Q: The target is a DUF4160 domain-containing protein from Desulfovibrionaceae.

Target sequence: MGTIKRFGKVRLAVFGGEHGRAHFHLAGPGFQCSLDLETLEMLASDAPPAVLRQVREWARANHDVIMAAWEEWNE

Starting antibody Fv: VH: EVQLVESGGGLVQPGKSLKLSCEASGFTFSIYDMHWVRQAPGRGLESVAYISSDGSTTKYADAVKGRFTVSRDNAKNLLFLQMNILKSEDTAMYYCARYFDTLDYWGQGTMVTVSS VL: DIQMTQSPSSLPASLGDRVTINCQASQDISDGLNWYQQKPGKAPKLLIYYADLLQDGVPSRFSGSGSGRDSSFTISSLESEDIGSYYCQQHYTLPVTFGPGTKLEIK

Folding the sequences together gives this model.
């Protein structure tokens, strides 16, 4: 699936072959992290707070899009 | 500072076993996935084993499935590669590398030579 | 598993040249692609992630582009310290896989 949404240079992505809790990846200049798909809590690493606010707003409104991508590539 | 130090390489005969270790420091080991990446002399890079941060998921290159087992001890900041039934084509420098979308920090490598 | 190829396998170039290395995947990998530099006797060093994002501390003469199956890596003006091997690597799906490498040499 790869990158499913861009916020400028920031990418929201879902990758394949992963297992465990449903999650997605964020990457941009100087950072990479992952968030839990259900709670939107940071699972690993760090990101700028303004990016997290923007991403979480979009992810809440588009939860089904992200979940469908995760299920297609990871079960 | 992030450091990864591999050990346990050496000369072994075909069919024998060897266990590699990687000691991590300078970062929170338990939140990073890890890879073992090898490089045969004069050749390219190959990820042979992957393990998730909590150890629950592992993946292997086809060439090593059933022979190699990756594991980790998060309390001791250690990553391991158990290599069984070694073959001459397993001769390579073996690196541990931490993974989060990228392999951003690598150890110096430990050399494994499989020869009769 | 996703198979990666690179071209060229060996690249002689002169100081100051613009150098481009290509990478192809056996399937669409979106921008899930990284580039590494390896100097002789050393571990690889990450240069580019997500196809076009520059790792901190990497000179701006390095860049990447591409999406889908085809990606490229460019050095805008070759310097002597850029000698080494360059690898692409997909992280679109586990297990990650590398291209076979491109050996960059000064002629």
């Amino acid at each position: 699936m790869g990158t499913i949404k861009r916020f400028g240079k920031v990418r929201l992505a879902v990758f394949g072959g992963e297992h465990g809790r449903a999650h997605f990846h964020l990457a941009g200049p100087g950072f990479q992290c992952s968030l839990d798909l259900e709670t939107l809590e940071m699972l690993a690493s760090d990101a700028p707070p303004a990016v997290l606010r923007q991403v979480r707003e979009w992810a809440r409104a588009n939860h089904d899009v992200i979940m469908a991508a995760w299920e297609e590539w990871n079960e | 500072e992030v450091q990864l130090v591999e050990s346990g390489g050496g000369l072994v005969q075909p069919g024998k076993s060897l266990k590699l270790s990687c000691e991590a420091s300078g970062f929170t080991f338990s939140i990073y996935d890890m890879h073992w990446v090898r490089q045969a002399p004069g050749r390219g890079l190959e990820s042979v084993a992957y393990i998730s941060s909590d150890g629950s998921t592992t993946k292997y290159a086809d060439a090593v499935k059933g022979r190699f087992t990756v594991s980790r001890d998060n309390a001791k900041n250690l990553l391991f590669l158990q290599m069984n039934i070694l073959k001459s084509e397993d001769t390579a420098m073996y690196y541990c590398a931490r993974y989060f979308d990228t392999l951003d920090y690598w150890g110096q490598g430990t050399m494994v030579t499989v020869s009769s | 598993d996703i198979q990666m190829t690179q071209s060229p396998s060996s690249l002689p170039a002169s100081l100051g040249d613009r150098v481009t290395i290509n990478c192809q995947a056996s399937q669409d990998i979106s921008d899930g692609l990284n580039w590494y530099q390896q100097k002789p006797g050393k571990a690889p060093k990450l240069l580019i992630y997500y196809a076009d994002l520059l790792q901190d501390g990497v000179p701006s003469r390095f860049s990447g582009s591409g999406s889908g199956r085809d990606s490229s890596f460019t050095i805008s003006s070759l310097e002597s310290e850029d000698i080494g091997s360059y690898y692409c690597q997909q992280h679109y799906t586990l297990p990650v896989t590398f291209g076979p490498g491109t050996k960059l040499e000064i002629k």

A: All the structures and binding effects here come from computation, not measurement.

Q: With each chain numbered sequentially, VL Ser30 in CDR-L1 grazes the target's Met1, Gly2 and Thr3. Does S30M improve predicted binding?

A: No, it makes it far worse, and the variant has no reliable modelled pose. Methionine may be too long to fit beside the target's N-terminus, though serine's faint contacts do not explain so large a loss.

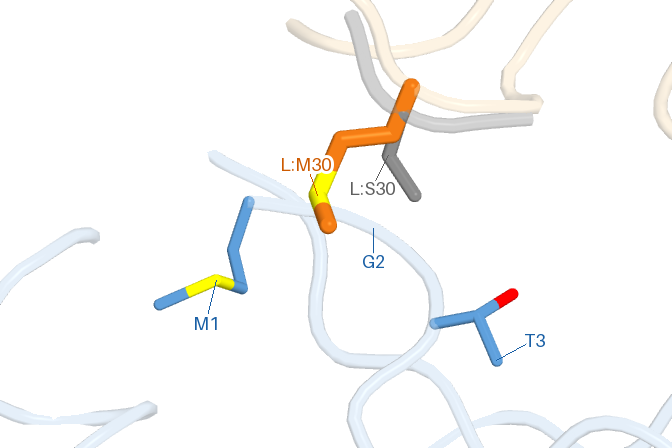
VL S30M beside the target's Met1, Gly2 and Thr3, with the old side chain gray, the new one orange and target residues blue. Each close-up shows one of several predicted models, with close polar atoms joined by dashes; a bond that most other predictions lack is treated as absent in the text.

Q: VL Tyr49, a framework residue, hydrogen-bonds to the target's backbone at Gly28 and Gly30 and rests against Gln32. Does Y49Q give better predicted affinity than the incumbent, still the starting design?

A: No, much poorer, with no convincing placement on the target. Glutamine can hydrogen-bond too, but probably lacks the reach and flat surface of the tyrosine.

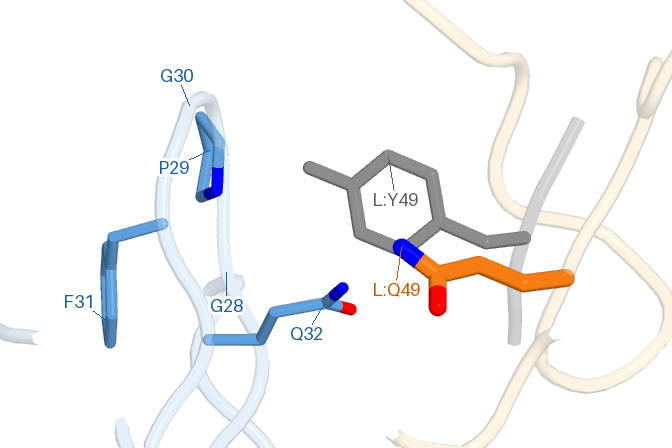
VL Y49Q with the target's Gly28 through Gln32.

Q: VL Tyr50 in CDR-L2 lies against the target's Arg11, Phe15 and Ala27. How does the Y50V variant compare with the incumbent?

A: It is predicted to fall far short, and its pose is uncertain. A short, branched valine presumably cannot span the patch that the ring covers.

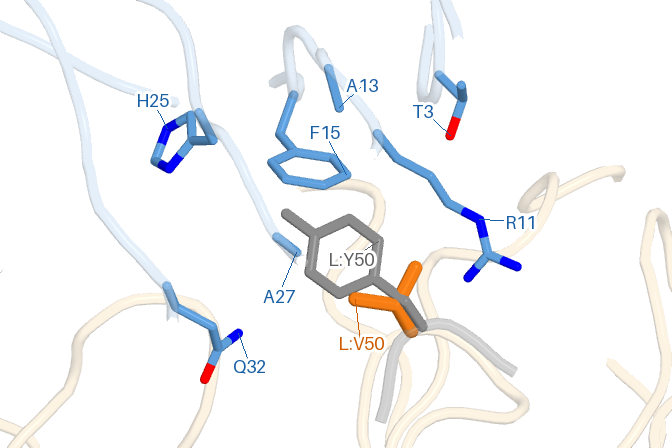
VL Y50V near the target's Arg11, Phe15 and Ala27.

Q: VH Phe100 in CDR-H3 covers the target's Gln32, Cys33, Ser34, Ala44 and Ser45. Would F100L make binding worse or better?

A: Better, by prediction, so it becomes the incumbent. Leucine sits against the target's His25, Cys33 and Ala44, and VH Ile31 now reaches Ala44 too. VH Asp101 loses its hydrogen bond to the target's His25, and VL Thr93 its bond to Gly17. The smaller hydrophobic side chain may let the heavy chain settle more comfortably.

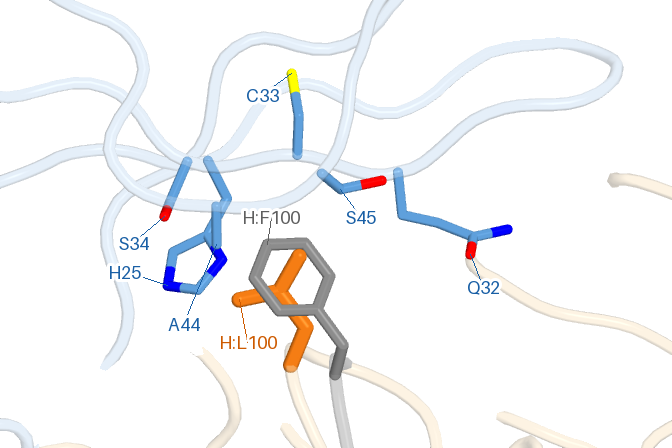
VH F100L among the target's His25, Gln32, Cys33, Ser34, Ala44 and Ser45.

Q: VL Asp56 in CDR-L2 only brushes the target's Gly30. Does the D56N variant bind less or more avidly?

A: About equally in the model, so the swap is not kept. Asparagine makes the same glancing contact, suggesting that charge matters little at this edge.

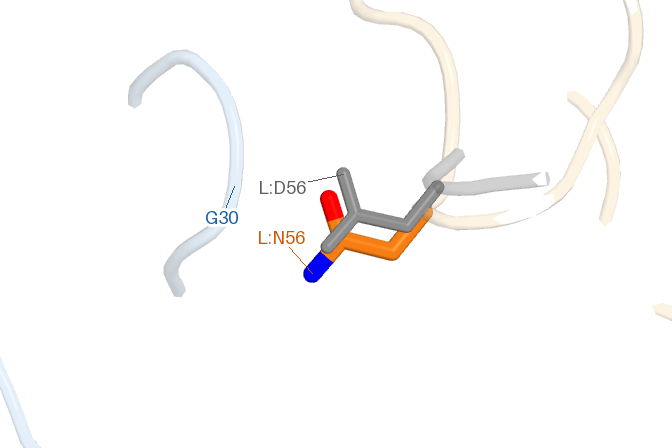
VL D56N beside the target's Gly30.

Q: VH Ile31 in CDR-H1 leans on the target's Ala44. Does I31S improve binding?

A: Yes, in the prediction, and it joins F100L in the incumbent. Serine keeps the Ala44 contact and hydrogen-bonds to the backbone of the target's Leu43. A small hydroxyl side chain likely suits this loop because it can pair with exposed backbone, which isoleucine's cannot.

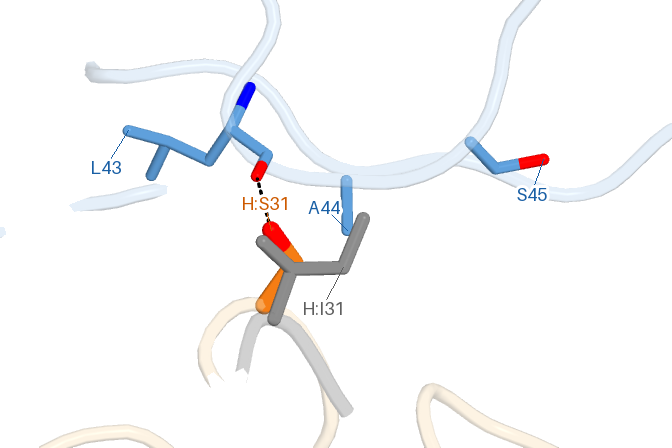
VH I31S at the target's Leu43, Ala44 and Ser45.

Q: VL Leu53 in CDR-L2 nestles against the target's Arg11, Gly28 and Pro29. Does L53A give better affinity than the incumbent?

A: No, predicted affinity is much poorer, and no dependable pose emerges. Alanine probably leaves a gap between the arginine and the proline-containing turn.

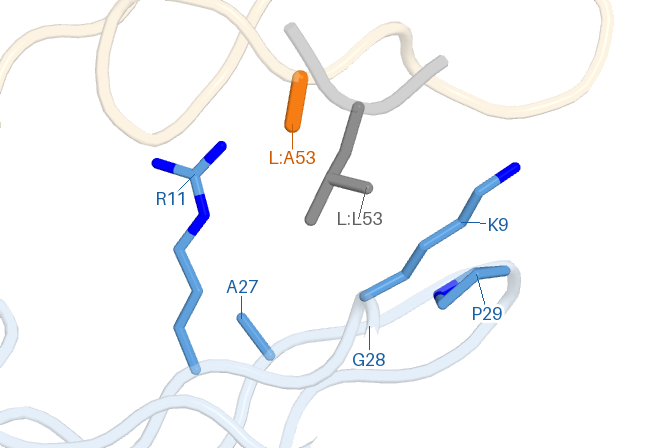
VL L53A near the target's Arg11, Gly28 and Pro29.

Q: VH Leu100 now touches the target's Cys33 and Ala44. How does the L100F variant, which restores the ring alongside VH Ser31, compare with the incumbent?

A: It falls short in the model, so leucine stays. Phenylalanine regains its broad footprint and VH Asp101 again hydrogen-bonds to the target's His25, but VH Ser31 no longer rests on Ala44. With either residue at VH 31, leucine does better, apparently because fit matters more here than coverage.

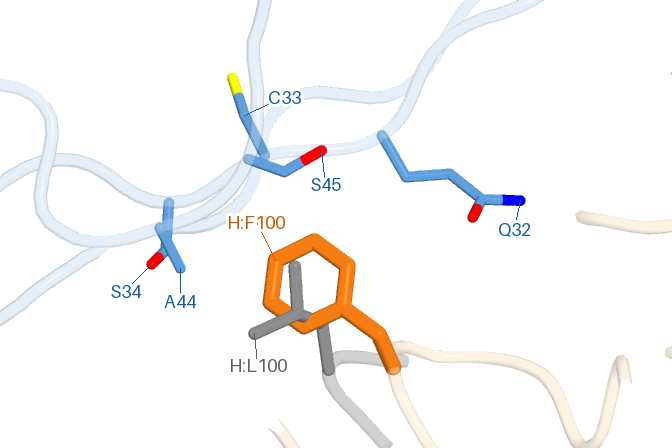
VH L100F with the target's Gln32, Cys33, Ser34, Ala44 and Ser45.

Q: Back at VL Leu53, against the target's Arg11, Gly28 and Pro29, would L53D make binding worse or better?

A: Far worse, as computed, with no trustworthy pose. Aspartate could in principle pair with the arginine, but that seems no substitute for leucine's nonpolar bulk.

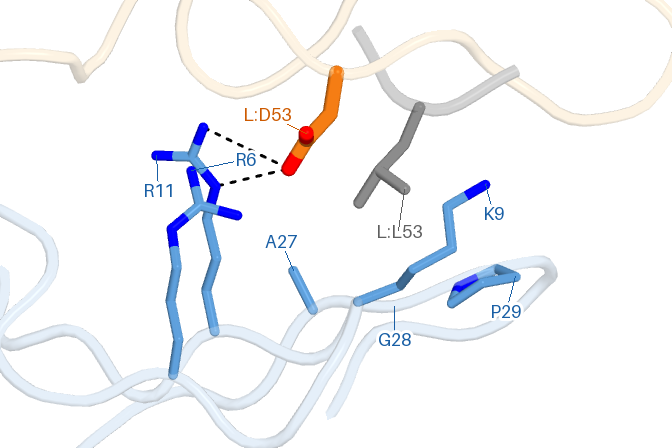
VL L53D near the target's Arg6, Arg11, Gly28 and Pro29.

Q: VL Tyr92 in CDR-L3 contacts the target's Met1, Gly2 and Trp73, hydrogen-bonds to the Met1 backbone, and pairs backbone to backbone with Gly16. Does the Y92A variant bind less or more avidly?

A: About equally, by prediction, and the incumbent stands. Only the backbone bond to the target's Gly16 remains, so the ring's contacts appear to contribute little.

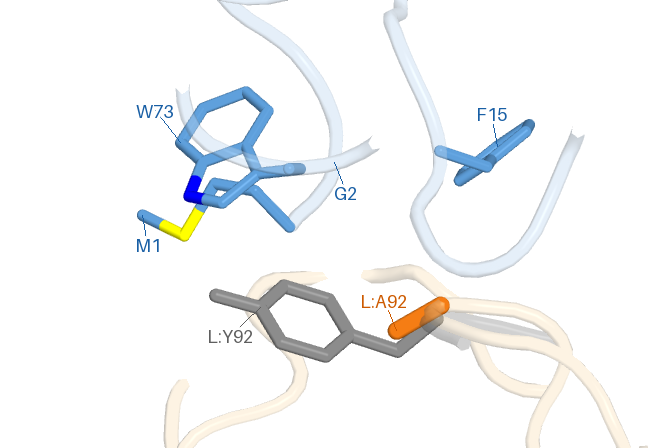
VL Y92A with the target's Met1, Gly2, Phe15 and Trp73.

Q: VL Tyr50 still lies on the target's Arg11, Phe15 and Ala27. Does Y50R improve binding?

A: No, predicted binding is worse. Arginine keeps the contacts with the target's Phe15 and Ala27 and hydrogen-bonds to Thr3, while its backbone bonds to Arg11. Elsewhere, VH Asp101 regains the target's His25 but nears the like-charged Glu18. Arginine's length may explain why it does less harm than valine, yet it probably packs less well than the ring and brings positive charge near Arg11.

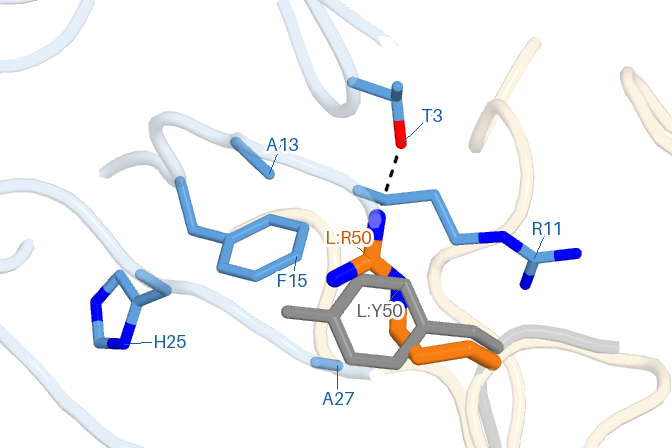
VL Y50R near the target's Thr3, Arg11, Phe15 and Ala27.

Q: Does L53R, replacing the VL leucine that meets the target's Arg11, Gly28 and Pro29, give better affinity than the incumbent?

A: No, the computed affinity is much poorer, and the pose is unreliable. Repulsion from the target's Arg11 may contribute, but since alanine and aspartate also fare badly, the likelier shared cause is losing a snug hydrophobic fit.

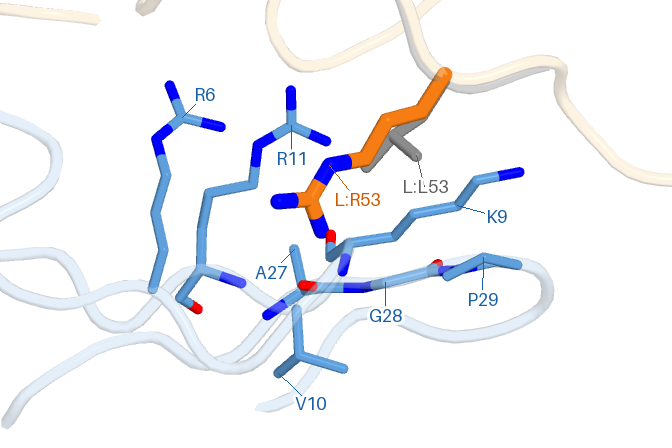
VL L53R, laid onto the earlier design's pose, near the target's Arg11, Gly28 and Pro29.

Q: VH Asp101 in CDR-H3 currently presses against the target's Phe15 and Gln32. How does the D101A variant compare with the incumbent?

A: It is predicted to outperform it, and the swap is carried forward. Alanine just skims the target's Phe15, His25 and Gln32. VH Thr102 now meets Gln32 and hydrogen-bonds to it, while VL Tyr49 loses a hydrogen bond to that residue. The gain may come from no longer stripping water from a carboxylate that has no charged partner.

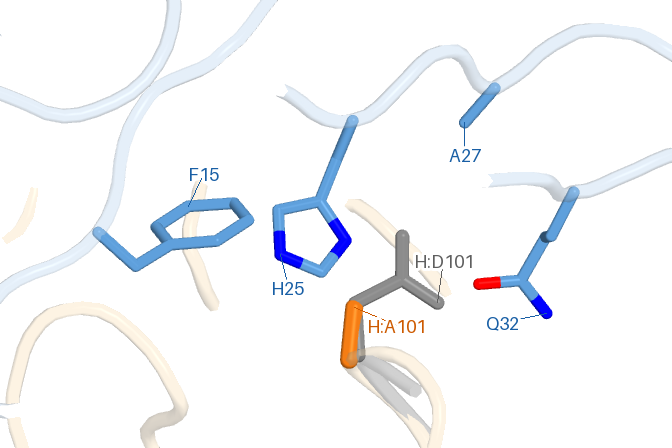
VH D101A among the target's Phe15, His25, Ala27 and Gln32.

Q: VL Tyr92 lies against the target's Met1, Gly2 and Trp73, with its backbone bonded to Gly16. Would Y92F make binding worse or better?

A: Neither, in the model, so tyrosine stays. Phenylalanine keeps those contacts, although VH Ser31 loses its hydrogen bond to the target's Leu43. As with alanine, the side chain here seems to matter little.

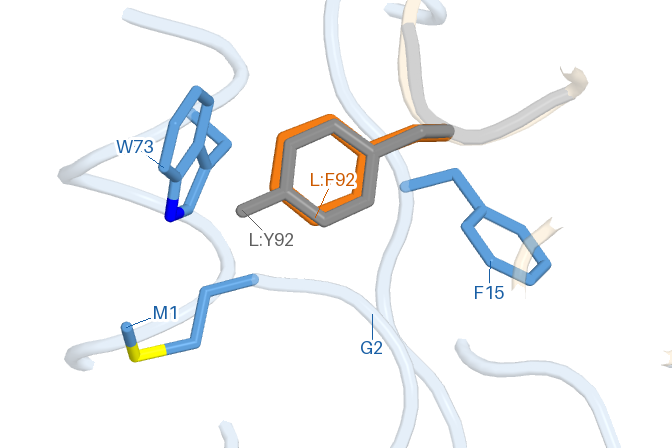
VL Y92F with the target's Met1, Gly2, Phe15 and Trp73.

Q: VH Thr102 in CDR-H3 touches and hydrogen-bonds to the target's Gln32. Does the T102I variant bind less or more avidly?

A: It is expected to bind about equally, and is not adopted. Isoleucine keeps the contact without the hydrogen bond, so that bond is probably dispensable or offset by nonpolar packing.

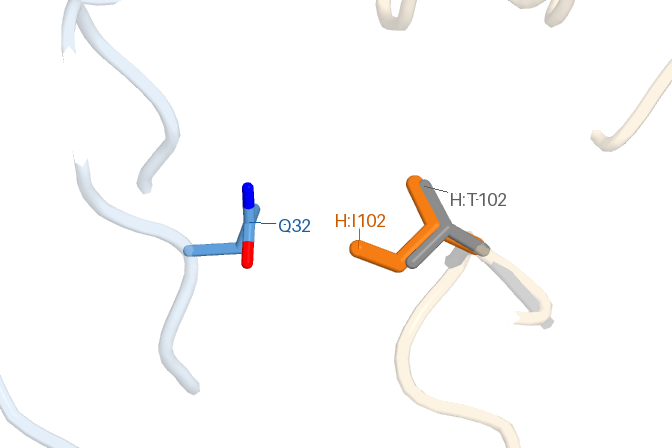
VH T102I beside the target's Gln32.

Q: Which design is best overall?

A: The one carrying VH I31S, F100L and D101A, with VL unchanged. It has a confidently modelled interface and is predicted to bind far better than the start.

Final sequence: VH: EVQLVESGGGLVQPGKSLKLSCEASGFTFSSYDMHWVRQAPGRGLESVAYISSDGSTTKYADAVKGRFTVSRDNAKNLLFLQMNILKSEDTAMYYCARYLATLDYWGQGTMVTVSS VL: DIQMTQSPSSLPASLGDRVTINCQASQDISDGLNWYQQKPGKAPKLLIYYADLLQDGVPSRFSGSGSGRDSSFTISSLESEDIGSYYCQQHYTLPVTFGPGTKLEIK

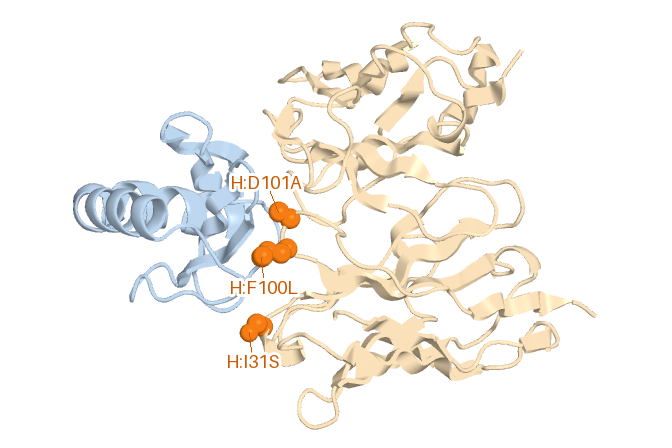
The final complex, with the target pale blue, the binder pale orange and the side chains that differ from the start as orange spheres.

Q: What does this target want from a binder?

A: The predictions favor keeping VL Tyr49 to hydrogen-bond with the target's Gly28 and Gly30, VL Tyr50 to cover Arg11, Phe15 and Ala27, and VL Leu53 to fill the space beside Pro29. They disfavor shortening these side chains or putting charge at VL 50 or 53, and they disfavor methionine at VL 30.

VL Asp31 and Asp52 form salt bridges with the target's Arg11, Asp31 also with Arg6, and CDR-L3 pairs with the backbone of Gly16. These contacts appear in both the starting and final models, though no swap tests their worth directly. VL 56, VL 92 and VH 102 tolerate the changes tried.

On VH, the predictions favor smaller side chains: serine at 31 to bond with the target's Leu43 backbone, leucine rather than phenylalanine at 100 against Cys33 and Ala44, and uncharged alanine rather than aspartate at 101 beside Phe15.